Designing a minibinder against a bacterial ASCH domain-containing protein

The binder covers a largely hydrophobic surface on its target, a bacterial ASCH domain-containing protein. A valine-rich strand offers backbone hydrogen bonds, a nearby helix presents leucine, tyrosine and glutamate, and the surrounding loops add nonpolar and acidic side chains.

Target sequence: MGDEGSDRIEAFVGAARRASGLPIEPYDASAFGNSAAMVDELAALVVAGTKRATAGLLAGYEADGSPLPVAGDWSVVLDGTGQPVAVIRTAQVTVVAFAEVDAAFAWDEGEGDRTLAYWREEHRRFFSRSGQPFDDESPVVCERFEVVYPLPARPKRQAL

Starting binder, 68 residues: MSEYELLPGNRAMVRVPSDAVLPAEMDRVWRELSEANGEPVRITVSRPGPDEPPLLYADLPPDGRVLQ

Predicted complex (target, then binder):
Amino acid sequence: MGDEGSDRIEAFVGAARRASGLPIEPYDASAFGNSAAMVDELAALVVAGTKRATAGLLAGYEADGSPLPVAGDWSVVLDGTGQPVAVIRTAQVTVVAFAEVDAAFAWDEGEGDRTLAYWREEHRRFFSRSGQPFDDESPVVCERFEVVYPLPARPKRQAL
Amino acid sequence: MSEYELLPGNRAMVRVPSDAVLPAEMDRVWRELSEANGEPVRITVSRPGPDEPPLLYADLPPDGRVLQ
Repeated sequence: MGDEGSDRIEAFVGAARRASGLPIEPYDASAFGNSAAMVDELAALVVAGTKRATAGLLAGYEADGSPLPVAGDWSVVLDGTGQPVAVIRTAQVTVVAFAEVDAAFAWDEGEGDRTLAYWREEHRRFFSRSGQPFDDESPVVCERFEVVYPLPARPKRQAL
Repeated sequence: MSEYELLPGNRAMVRVPSDAVLPAEMDRVWRELSEANGEPVRITVSRPGPDEPPLLYADLPPDGRVLQ
């Protein structure tokens, strides 16, 4: 099962390379969210093109020994069963205080009603339960990304 | 060792040795510059080329003395 999971991810990336023409290498595979249900929900938003950003506490990356994203990085998004569902490329990474995250970023993260008020309410709750110290001045890693696979549905070509 | 390079437009740049140490280096840089600045700074992370280590760019307010 472990080897089959890696083979499935590599086959997915192979399909992404063929469809996009992009040299997707190297890549990491990961999921957004902290429960299988949340992972499925956030993965679906990525595939729909609604979720184009993600935020995490800087302290969380450091505590976990997790790499920070950097523009140009490739990632495979997994759903709650570990299946690959999208390939994304990191477009921009910015660290700002929590209080300085703006409405444009909340919209790009694409969660809930996509408002800054909703974003702040949900992320205060999420970060307060992280096990790391958190307040409005805490540094947040704000990553914007582009979905490179699956490709967006093409508009039909109209006859002129 | 961790040298801040001053750039035009009240920006500072820091070279990070590798992706493995980027979270810790970002935390150090963010804390040092925000304290010196008196308010939180904004840091952008970029890679000059696909095989090159990351760079941190801090936008500093027009104080002019943050890194002295």

At the start, the binder's first helix lays L22, P23, M26 and D27 across the region of target L58, Y61, E62 and L68, while binder W30 meets target V95, A97 and P139. On the binder's third strand, I43 and V45 form backbone hydrogen bonds with target V95 and V93, respectively. All structures and binding outcomes here are computed predictions, not measurements. Each trial mutates the template, meaning the best design so far, and is compared with it.

Trial 1. If E39R were made, binding to the target would probably be improved. This binder loop position has no lasting contact with the target as either glutamate or arginine, so the contacts do not explain the gain. A longer-range attraction to the acidic target is one possibility. E39R enters the template.

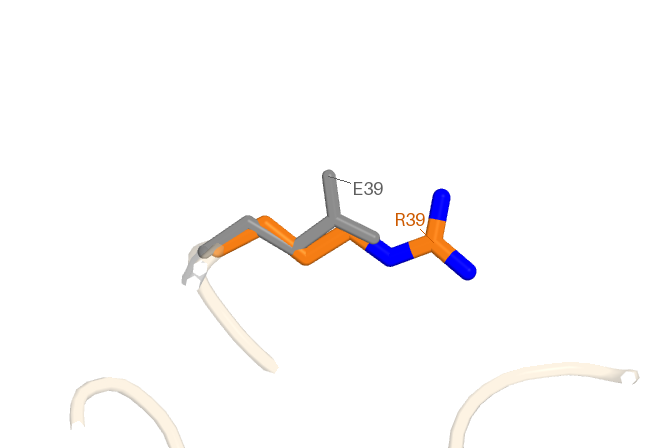
E39R, with the old side chain gray and the new one orange; target residues, blue in other close-ups, are too distant to appear. Dashes in these pictures mark polar contacts in a single prediction; only those that persist from model to model count as bonds in the text.

Trial 2. If you make D27R, predicted binding stays put. Binder D27 sits near the like charge of target E62, and arginine turns that pairing into a salt bridge. Nearby, binder A20 and V21 pick up target P67 and L68, while binder L22 loses L68. These changes may offset one another. The template keeps D27.

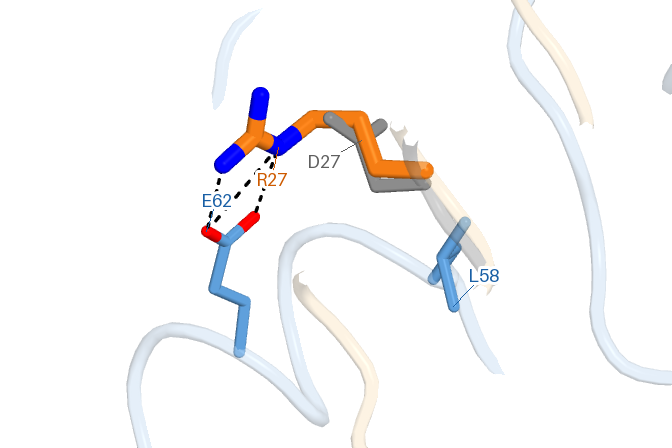
D27R beside target L58 and E62.

Trial 3. For P23M/D27Y/I43S/V45S, the predicted result is a large loss of binding relative to the template. The binder can no longer be placed reliably, so there are no new contacts to read. Replacing two hydrophobic residues with serine may destabilize the strand that pairs with target V93 and V95, but the helix mutations facing target E62 could also be responsible. None is kept.

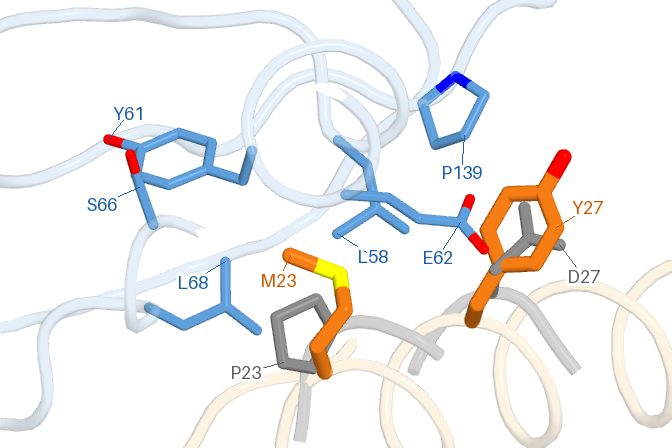
P23M and D27Y with target L58, Y61, E62 and L68.

Trial 4. The computed verdict on D27E is essentially unchanged binding. The longer side chain reaches target L58 but still holds a negative charge near target E62, and binder W30 loses contact with target V96. The local electrostatics presumably remain much the same. The template stands.

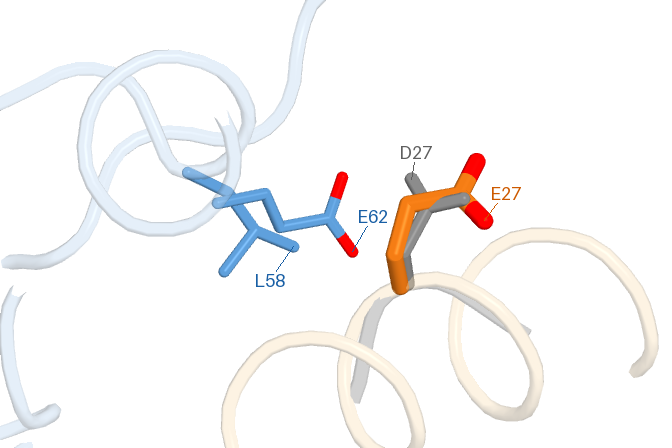
D27E next to target L58 and E62.

Trial 5. If L22V were made, binding would probably be compromised. Valine still rests against target L68, but binder V45 loses its contact with target V70. A shorter, beta-branched residue is less suited to a helix and may alter how the binder sits on this target loop. L22 stays.

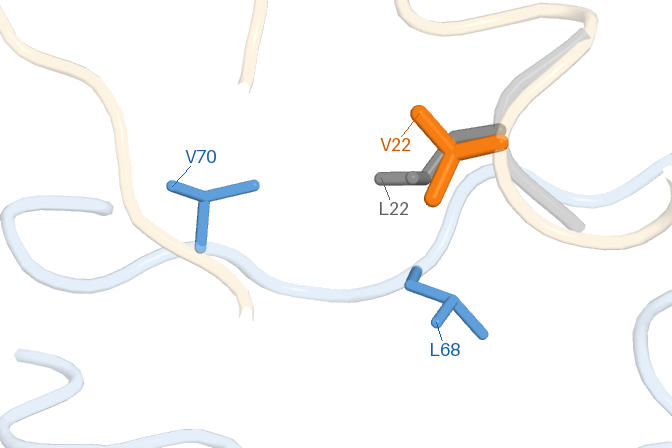
L22V with target L68 and V70.

Trial 6. If you make D27G, predicted binding goes up. Glycine only grazes target L58 and E62, and binder R31, one helical turn along, now forms a salt bridge with E62. Removing the negative charge seems insufficient as an explanation, since D27R does that too. Glycine may additionally leave room for R31 to reach its partner. D27G joins E39R in the template.

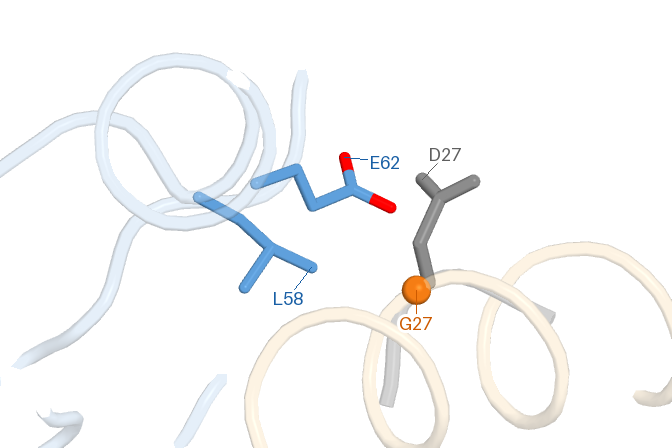
D27G facing target L58 and E62.

Trial 7. For P23L, the result is parity with the template in modelled binding. Here proline contacts target Y61, whereas leucine also reaches target E62, G65 and L68, and binder P40 gains target E137. The wider footprint brings no clear benefit, which the contacts alone do not explain. The template keeps P23.

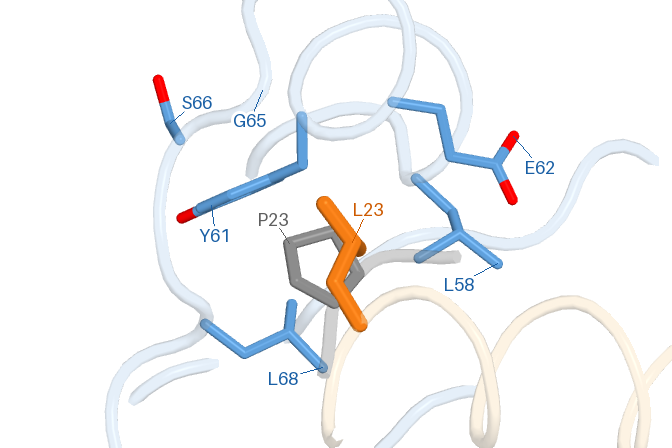
P23L among target Y61, E62, G65 and L68.

Trial 8. The predicted verdict on W30L/R39L/P40S/R47Q is greatly reduced binding. Binder L30 retains target P139 but gives up V95 and A97, and binder S40 trades packing on target A97 for a hydrogen bond to target E137. Binder Q47 still meets target V70, and position 39 remains without a stable partner. The salt bridge from binder R31 disappears, although binder P23 and A24 gain contacts. Losing the large aromatic ring is a plausible cause, but this trial cannot isolate it. All four mutations are dropped.

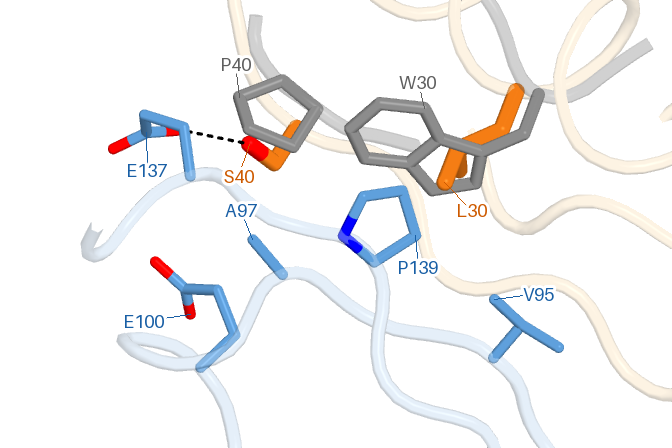
W30L and P40S with target V95, A97, E137 and P139.

Trial 9. If P23L/G27R/S34T/S46D were made, binding would probably be improved. Binder L23 spreads over target L58, Y61, E62 and L68, while binder R27 lies against L58 and takes over the E62 salt bridge from binder R31. Like the serines they replace, T34 has no steady partner and D46 only brushes target V70. Binder W30 gains target V96, and binder P40 gains target E137. Neither L23 nor R27 helps in its earlier single trial, so they may cooperate, though T34 and D46 could also contribute. All four enter the template.

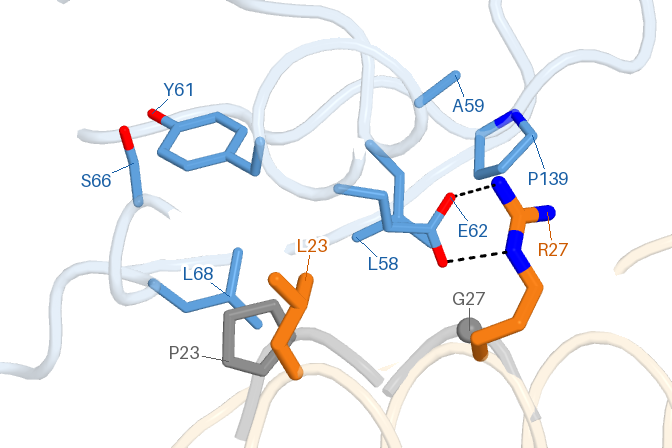
P23L and G27R with target L58, Y61, E62 and L68.

Trial 10. If you make L22A/L23Q/R42H/I43V, predicted binding goes down sharply. Binder A22 and Q23 merely skim the surface around target L68 that the leucines cover. Binder H42 keeps target V96 but loses T94, and binder W30 loses V96, while V43 preserves the backbone bond to target V95. Weaker hydrophobic packing is a likely cause, though no single mutation can be blamed. The template is retained.

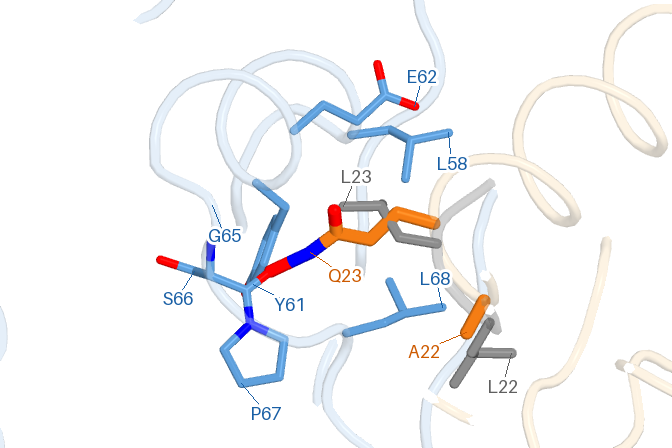
L22A and L23Q near target Y61, E62, P67 and L68.

Trial 11. For W30V, the result is a large loss of predicted binding. Tryptophan spans target V95, V96, A97 and P139. Valine keeps P139 and picks up target L58 but leaves the target strand, and binder L23 loses L58. This single mutation isolates position 30 and suggests that the broad indole ring covers a surface that smaller aliphatic residues cannot, consistent with trial 8. W30 stays.

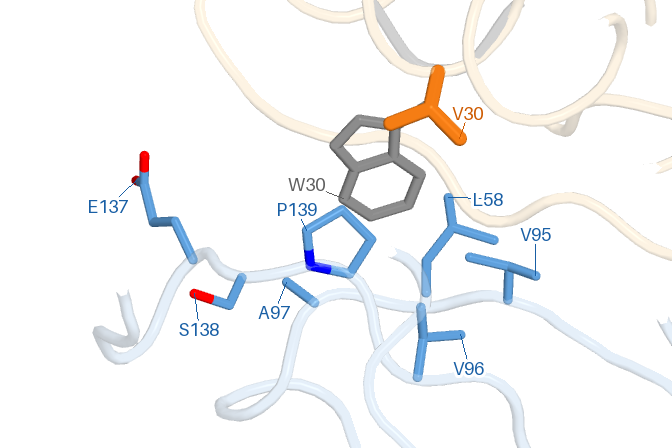
W30V with target L58, V95, V96, A97 and P139.

Trial 12. The computed verdict on T44S is about the same binding. Either residue at this binder strand position makes only glancing contact with target V93 and T94, so threonine's extra methyl group appears to add little. The template keeps T44.

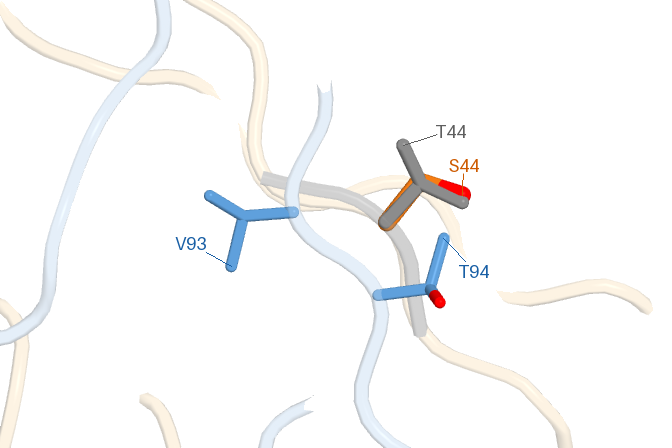
T44S alongside target V93 and T94.

Trial 13. If M26L were made, binding would probably be little affected. Leucine meets target L58, L68 and V95 just as methionine does, suggesting that either hydrophobic side chain fits. Binder V45 gains target L68, while binder L23 loses target L58 and E62 and binder R42 loses target T94. M26 remains in the template.

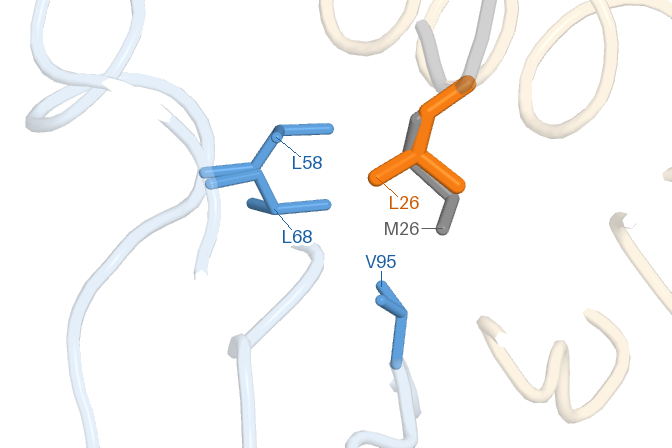
M26L among target L58, L68 and V95.

Trial 14. If you make L23M, expected binding holds roughly level. Methionine covers the same target residues, L58, Y61, E62 and L68, although binder R27 slips off L58. Similar size and nonpolar character probably make the two interchangeable here. The template keeps L23.

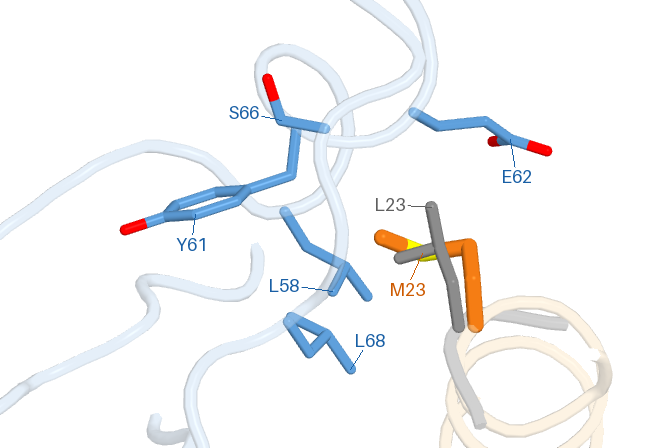
L23M with target L58, Y61, E62 and L68.

Trial 15. For V45I, predicted binding is on a par with the template. Isoleucine keeps the backbone bond to target V93 and the packing against target V70 and V93, and it also reaches target L68. The added bulk is apparently accommodated without benefit, and the mutation is not carried forward.

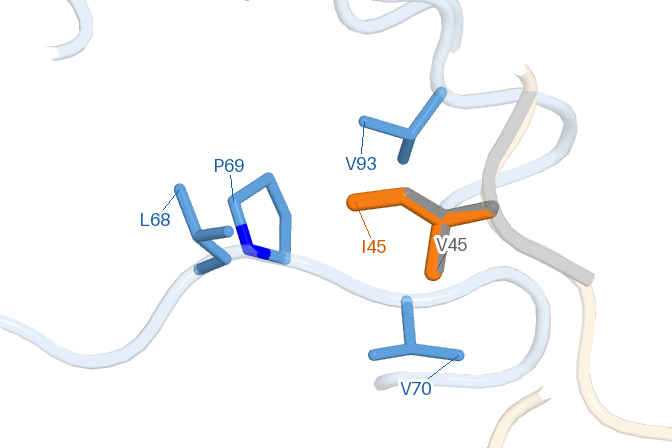
V45I beside target L68, V70 and V93.

Trial 16. The modelled verdict on V45A is essentially unchanged binding. Alanine loses target V70 but still touches target V93 and keeps the backbone bond to it. Together with V45I, this suggests that backbone pairing matters more here than side-chain size. The template keeps V45.

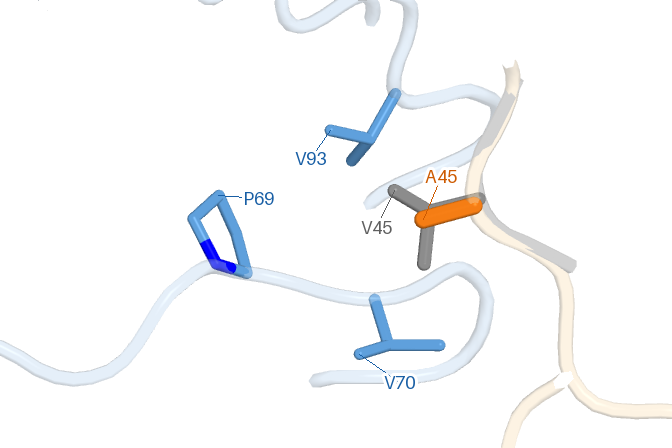
V45A beside target P69, V70 and V93.

The best design overall is the template from trial 9, which differs from the start by P23L/D27R/S34T/E39R/S46D. It is predicted to bind far better than the starting design, and its interface is modelled with confidence.

Final binder: MSEYELLPGNRAMVRVPSDAVLLAEMRRVWRELTEANGRPVRITVDRPGPDEPPLLYADLPPDGRVLQ

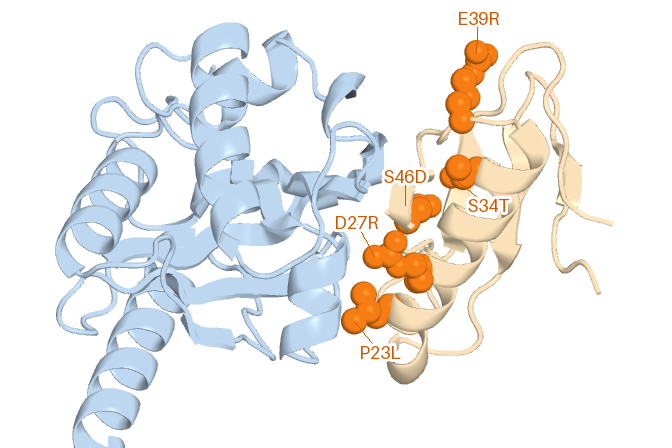
The final complex, with the target pale blue, the binder pale orange and the side chains that differ from the start as orange spheres.

Against this target, the predictions favor a hydrophobic helix face beside a paired strand. The clearest preference is for tryptophan at binder position 30, lying across target V95, V96, A97 and P139. Leucine is favored over valine at binder position 22, against target L68, while either leucine or methionine serves at positions 23 and 26, around target L58 and L68. The better designs offer target E62 an arginine, from position 31 when 27 is glycine or from 27 itself in the final combination, although a salt bridge alone does not ensure a predicted gain.

On the strand, binder positions 43 and 45 supply backbone bonds to target V95 and V93, with alanine, valine or isoleucine all tolerated at 45. Away from direct contact, arginine is favored over glutamate at binder position 39. The predictions argue against shrinking binder W30 or L22 and, less certainly because those mutations come in groups, against glutamine at 23 or serines at 43 and 45.